# Mutating a nanobody against a META domain protein

The target is a META domain-containing protein from Rhodobacterales bacteria, and its sequence here may be just one domain.

Target: MPFMSKPPHFVPLVFSLWALLSGCQVDPAATLDSVVGPVWAAQTLDGTAFTAAATLHFSQDGKLSGKAPCNRYFGAVKFTGSDVAIGPLASTRMACEALDDEYRYLLALEDMTEVKLSLGQLILRDPAGRELTFKKQD

Starting nanobody: QVQLQESGGGLVQPGGSLRLSCAASGSIFPIHRMGWYRQPPGKQREWVATIRFDGSTRYADSVKGRFAISRDNAKNTVYLQMNDLKPEDTAVYYCNAKAGIDISWGQGTQVTVSS

This is the structural model for those sequences.
Amino acid sequence: MPFMSKPPHFVPLVFSLWALLSGCQVDPAATLDSVVGPVWAAQTLDGTAFTAAATLHFSQDGKLSGKAPCNRYFGAVKFTGSDVAIGPLASTRMACEALDDEYRYLLALEDMTEVKLSLGQLILRDPAGRELTFKKQD
Amino acid sequence: QVQLQESGGGLVQPGGSLRLSCAASGSIFPIHRMGWYRQPPGKQREWVATIRFDGSTRYADSVKGRFAISRDNAKNTVYLQMNDLKPEDTAVYYCNAKAGIDISWGQGTQVTVSS
Repeated sequence: MPFMSKPPHFVPLVFSLWALLSGCQVDPAATLDSVVGPVWAAQTLDGTAFTAAATLHFSQDGKLSGKAPCNRYFGAVKFTGSDVAIGPLASTRMACEALDDEYRYLLALEDMTEVKLSLGQLILRDPAGRELTFKKQD
Repeated sequence: QVQLQESGGGLVQPGGSLRLSCAASGSIFPIHRMGWYRQPPGKQREWVATIRFDGSTRYADSVKGRFAISRDNAKNTVYLQMNDLKPEDTAVYYCNAKAGIDISWGQGTQVTVSS
């Protein structure tokens, strides 16, 4: 009375491999590498187009710089995962017609506490959920 | 590193008032931003208010018109005047300070709004 049990032709290892693929998370260091280096051009502030020109650049030595609507500016920055701390910003003292836009931009930038990169857009976010958004400048 | 000490928490009836204080020490830089966060029971910490060294302020929508943040730069102390308190204001309140790029937190003070 030979009962030969057929070995099961199922793919339990495939299910295990498939489950393992869902466990990967984005590396925070890779996020920082993508943010540091490029010049970023401001696009929106608090959901409204920011039409005055402003740029932002992070260097690897924990500094930021850029061109606000009227002035060049600079300061210190520290990244901790998706958290960002921006120190007091210093700027040159040129007056121009966009000086109110410059003050809005620089004050908003100092308030930012979170950083993320989404679809090639740099997004900085403050504790109230207000955003300053950028695209990479060529 | 900045060290922060909160005080002024307690039990209060709805509609009542409390004033929180937070004294900062140990900074070799001006503390250019101080603020308050709170953690309600079983919820994530949420932002309440911020005050800059120049005295400018920002508030969460849930507390506007009821809470007032102020600071004494000579004492490196921030205050939170909380008026018209509601049961939903029950939380541990945390002081926060930014000196340069260094962010520091206090250990918290309990506020309970209950009949």

The site spans a helix carrying Leu107, Glu110 and Asp111, strands that include Ala76 to Lys78, Ala85, Ile86, Asp126 and Arg130, and loops at Gly87–Pro88 and Pro127–Ala128. Numbering runs sequentially along each chain, without an antibody scheme.

All structures and binding effects here are computed, and none is measured. Each mutant is built on and compared with the parent, the best nanobody so far.

## G100A

Gly100 in CDR3 grazes the target's Ile86, Gly87 and Pro88. For binding, G100A is predicted to be harmful. The mutant has no reliable placement, and such faint contacts don't explain why.

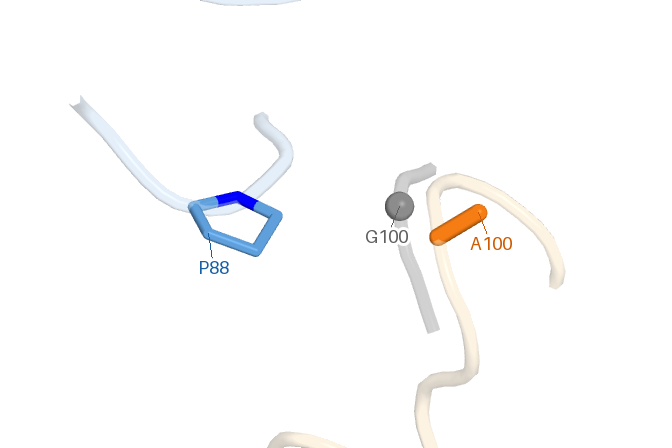
G100A near the target's Pro88, with the old side chain gray, the new one orange and target residues blue. Each close-up shows one of several predicted models, with close polar atoms joined by dashes; the text follows the consensus of the predictions, so the two can differ.

## I103E

Ile103 in CDR3 rests on the target's Ala85. With I103E, contact with the target should weaken sharply. No dependable complex emerges, perhaps because a charged carboxylate is a poor partner for alanine's methyl group.

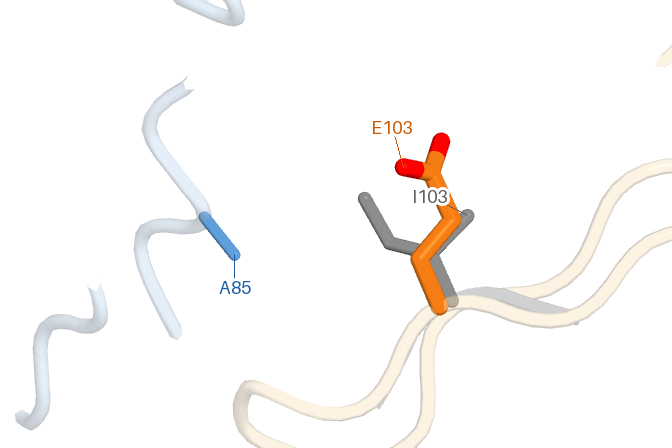
I103E beside the target's Ala85.

## H32Y, G100K and I101D

His32 in CDR1 touches the target's Pro88, Gly100 skims the same loop, and Ile101 in CDR3 lies against the target's Ala76, Val77, Lys78 and Ala85. The trio greatly weakens predicted binding, leaving the pose uncertain. Aspartate on a largely nonpolar patch is one suspect, but the three effects can't be separated.

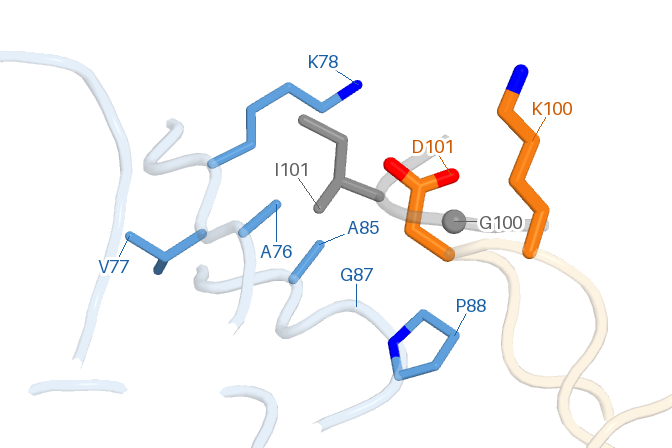
I101D and G100K with the target's Ala76, Val77, Lys78, Ala85, Gly87 and Pro88.

## R52V

Arg52 in CDR2 forms salt bridges with the target's Glu110 and Asp111 and hydrogen-bonds to its Leu107 backbone. Against the parent, R52V loses heavily on predicted affinity. Its position is unresolved, probably because a short hydrocarbon can supply none of those interactions.

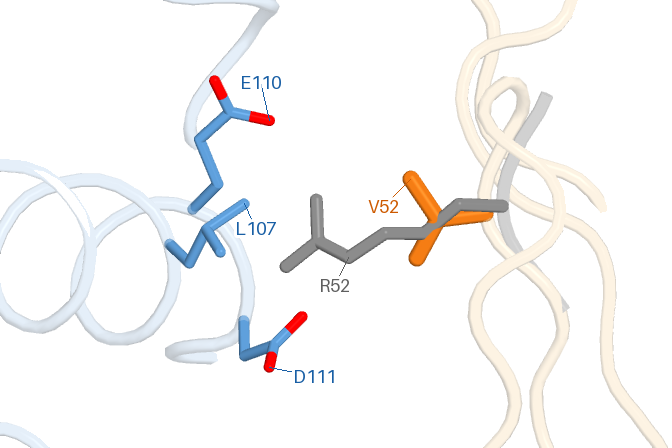
R52V overlaid on the parent's pose, with the target's Leu107, Glu110 and Asp111.

## D102S

Asp102 in CDR3 has no lasting contact with the target. D102S is computed to be harmful to binding and yields no trustworthy pose. The contacts offer no explanation, though losing negative charge near the target's Lys78 might matter.

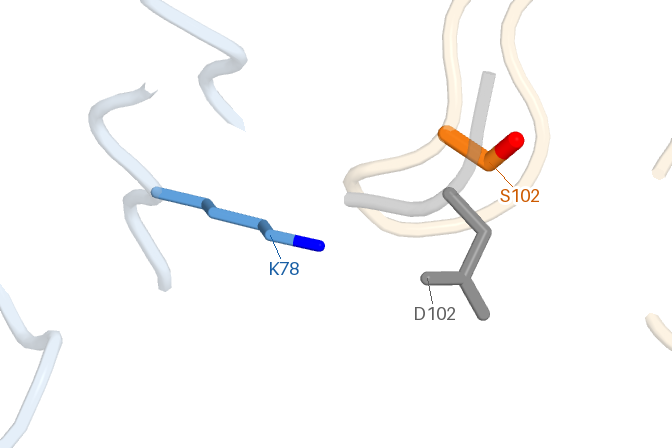
D102S near the target's Lys78.

## R52Y

Tyrosine replaces the arginine that grips the target's helix at Leu107, Glu110 and Asp111. Binding should weaken, and the docking becomes uncertain. Tyrosine can donate a hydrogen bond, but presumably that cannot replace a positive charge beside two acids.

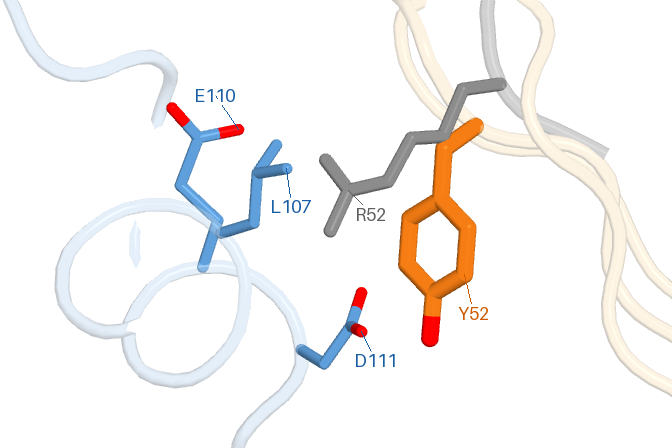
R52Y superimposed on the parent's pose, beside the target's Leu107, Glu110 and Asp111.

## H32Y, R52K and R58K

These mutations alter His32, on the target's Pro88, and both CDR2 arginines. Arg52 holds the helix, while Arg58 pairs with the target's Asp111 and Asp126, close to its like-charged Arg130. The combination severely weakens modelled binding, with no settled pose. Lysine keeps the charge but lacks arginine's broad, forked tip, which may matter, although H32Y could also contribute.

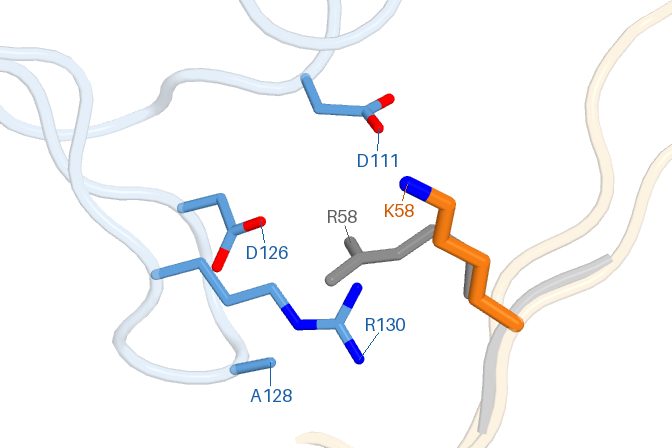
R58K overlaid on the parent's pose, with the target's Asp111, Asp126, Ala128 and Arg130.

## R52N

Asparagine takes over from Arg52, the partner of the target's Glu110 and Asp111. This mutant loses to the parent on predicted affinity and can't be placed reliably. Polarity alone seems insufficient when the side chain is short and neutral.

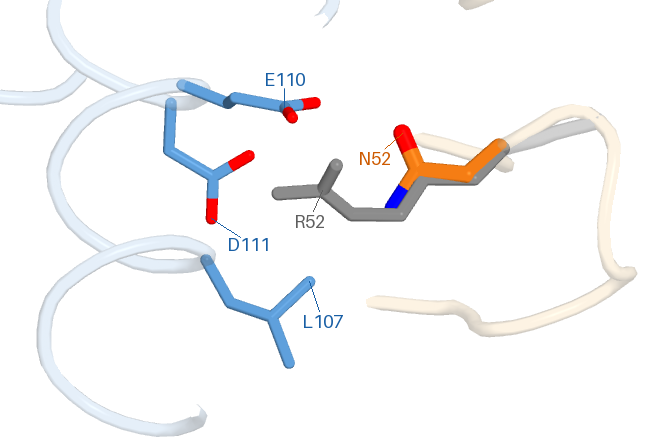
R52N laid over the parent's pose, with the target's Leu107, Glu110 and Asp111.

## H32Y

Here His32, which leans on the target's Pro88, changes alone. H32Y is predicted to harm binding, and no clear pose results. Aromatic rings often sit well on proline, so the contacts leave this unexplained.

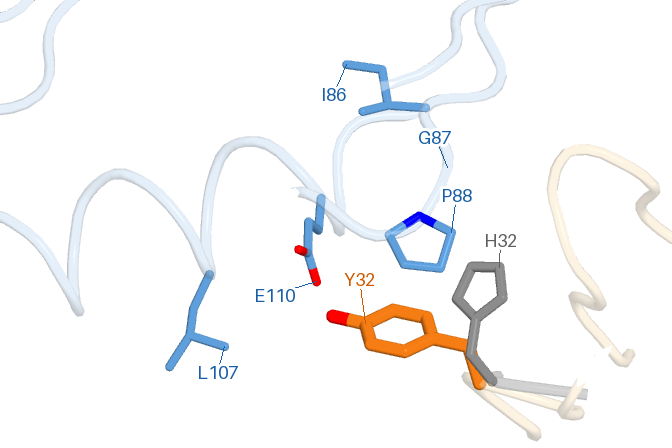
H32Y among the target's Ile86, Gly87, Pro88, Leu107 and Glu110.

## R33I

Arg33 in CDR1 hydrogen-bonds to the backbone of the target's Asp111. With R33I, binding should strengthen greatly, and this mutant becomes the parent.

Ile33 only brushes the target's Glu110 and Asp111, so new contacts hardly account for the gain. Possibly Arg33 crowds acids already served by the nanobody's Arg52 and Arg58, and removing it eases the repulsion.

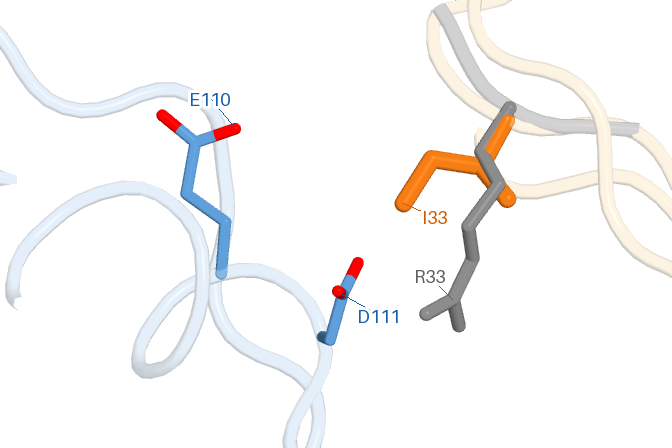
R33I near the target's Glu110 and Asp111, with the old binder laid onto the new pose.

## I101V

Ile101 covers the target's Ala76, Val77, Lys78 and Ala85. I101V improves predicted binding and is carried forward.

Valine keeps all four partners, and the nanobody's Asp102 gains a salt bridge with the target's Lys78. Trimming one carbon may let CDR3 settle where that pair can form.

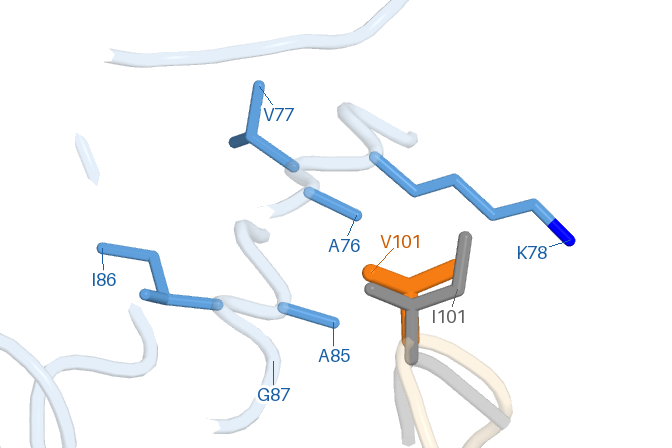
I101V with the target's Ala76, Val77, Lys78, Ala85, Ile86 and Gly87.

## H32W, D102E and I103F

In this parent, His32 contacts the target's Gly87, Pro88 and Glu110, Asp102 pairs with its Lys78, and Ile103 meets its Ala85. The triple mutant roughly ties on predicted affinity, so the parent stays.

Trp32 and Phe103 keep the same partners, while Glu102 retains the salt bridge and also lies against the lysine. Each mutation may do little, or their effects may cancel.

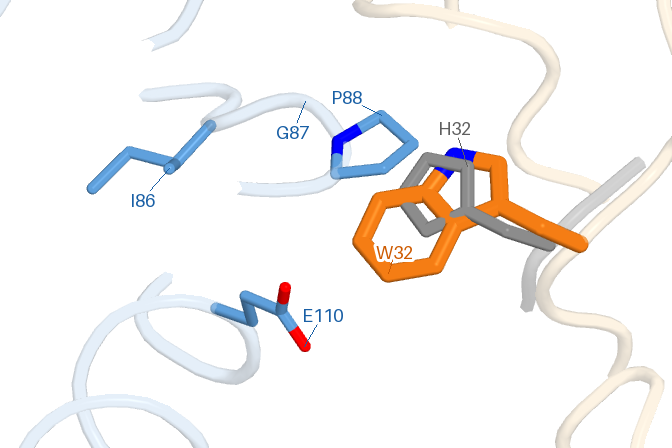
H32W beside the target's Ile86, Gly87, Pro88 and Glu110.

## G100Y

Gly100 makes only glancing contact with the target's Ile86, Gly87 and Pro88. G100Y looks inconsequential for predicted binding and is not kept. Tyr100 reaches the target's Ala76, so a large side chain fits here, at least in this parent, without evident benefit.

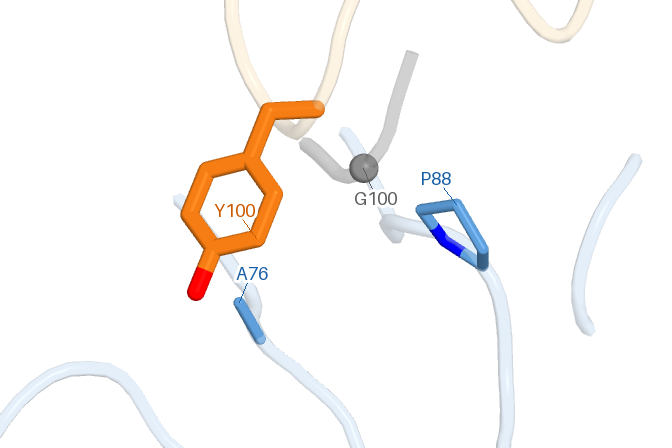
G100Y with the target's Ala76 and Pro88.

## P30I, H32W and D102E

Pro30 in CDR1 has no stable target contact. His32 sits against the target's Gly87, Pro88 and Glu110, and Asp102 pairs with its Lys78. With all three mutated, binding should strengthen, and this becomes the parent.

Ile30 makes no stable contact either, Trp32 keeps histidine's partners, and Glu102 adds packing to the salt bridge. Compared with the earlier triple that tied, this one adds P30I and omits I103F. Either difference could matter, so no single mutation earns the credit.

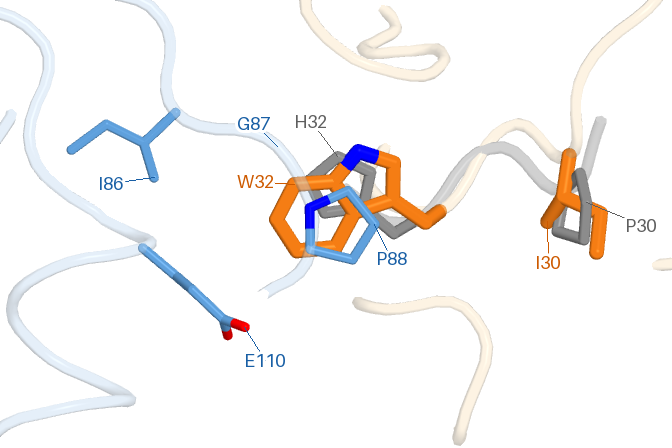
H32W and P30I, with the target's Ile86, Gly87, Pro88 and Glu110.

## E102P

Glu102 lies along the target's Lys78 and pairs with its charge. E102P drastically weakens predicted binding. The nanobody adopts a different pose, with Pro102 against the target's Asp83. Proline removes the charge and constrains the backbone, and either could unseat CDR3.

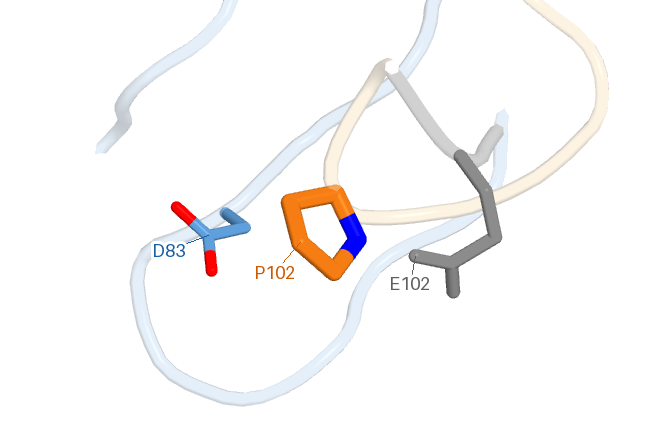
E102P and the target's Asp83, with the old binder laid onto the new pose.

## R52L

Arg52 still ties CDR2 to the target's Leu107, Glu110 and Asp111. R52L loses by a wide margin on computed affinity, with no convincing pose. Even this improved parent appears to need a positive, hydrogen-bonding side chain here.

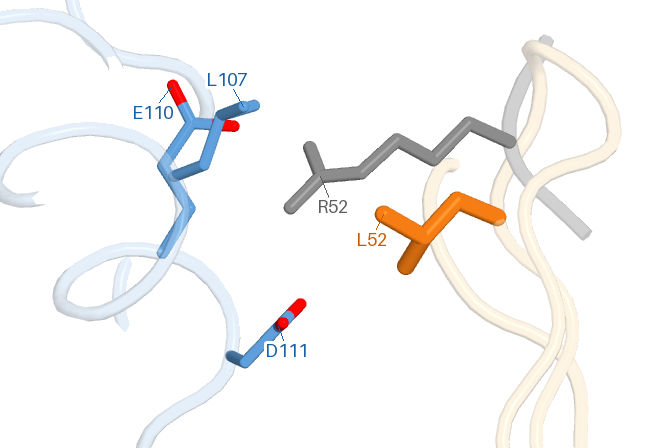
R52L with the target's Leu107, Glu110 and Asp111.

## R52Y, R58I and G100N

Arg52 and Arg58 together engage the target's Glu110, Asp111 and Asp126, while Gly100 grazes the loop around its Pro88. The set is predicted to be very harmful to binding, and the complex is poorly defined. Losing both arginines' salt bridges is the likely cause, though the mutations' shares are unknown.

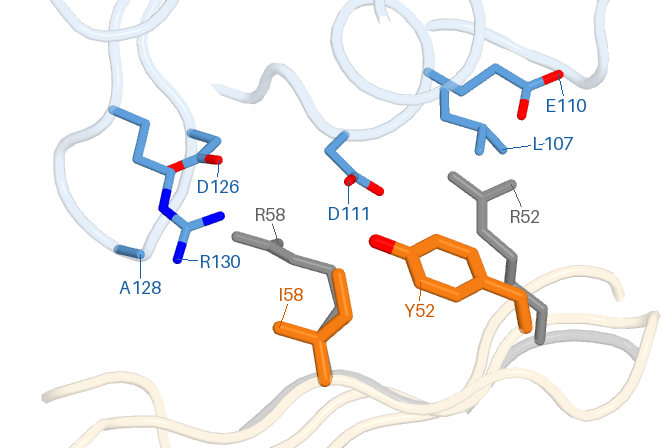
R52Y and R58I overlaid on the parent's pose, with the target's Leu107, Glu110, Asp111, Asp126, Ala128 and Arg130.

## The resulting nanobody

The best design carries P30I, H32W, R33I, I101V and D102E. Its predicted binding is far better than the starting nanobody's, and its interface is modelled with confidence.

Final nanobody: QVQLQESGGGLVQPGGSLRLSCAASGSIFIIWIMGWYRQPPGKQREWVATIRFDGSTRYADSVKGRFAISRDNAKNTVYLQMNDLKPEDTAVYYCNAKAGVEISWGQGTQVTVSS

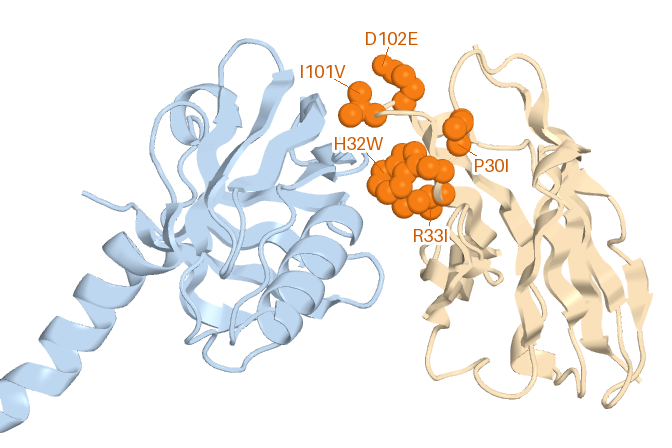
The whole final complex, with the target pale blue, the binder pale orange and side chains that differ from the start as orange spheres.

## What this target wants

The predictions favor arginine at nanobody position 52, facing the target's Glu110 and Asp111, where every replacement tried alone does worse. Arg58 extends the pairing to the target's Asp126, though it is never tested alone. More positive charge is not always better, since position 33 strongly prefers isoleucine to arginine.

In CDR3, the models favor compact, nonpolar valine at 101, an acid at 102 for the target's Lys78, and a hydrophobic residue at 103 over its Ala85. Position 100 can stay glycine. In CDR1, Trp32 covers the target's Gly87 and Pro88, and is favored as a set with Ile30 and Glu102.

Other contacts go untested: the nanobody's Lys98 hydrogen-bonds to the backbone of the target's Ile86 and Glu110, while framework Tyr37 and Trp47 rest on the target's Pro127, with Trp47 also reaching its Ala128.

The predictions argue most strongly against stripping the charge from nanobody position 52, putting glutamate at 103 or placing proline at 102. They also disfavor Tyr32, Ala100 and Ser102, each tested in the starting nanobody.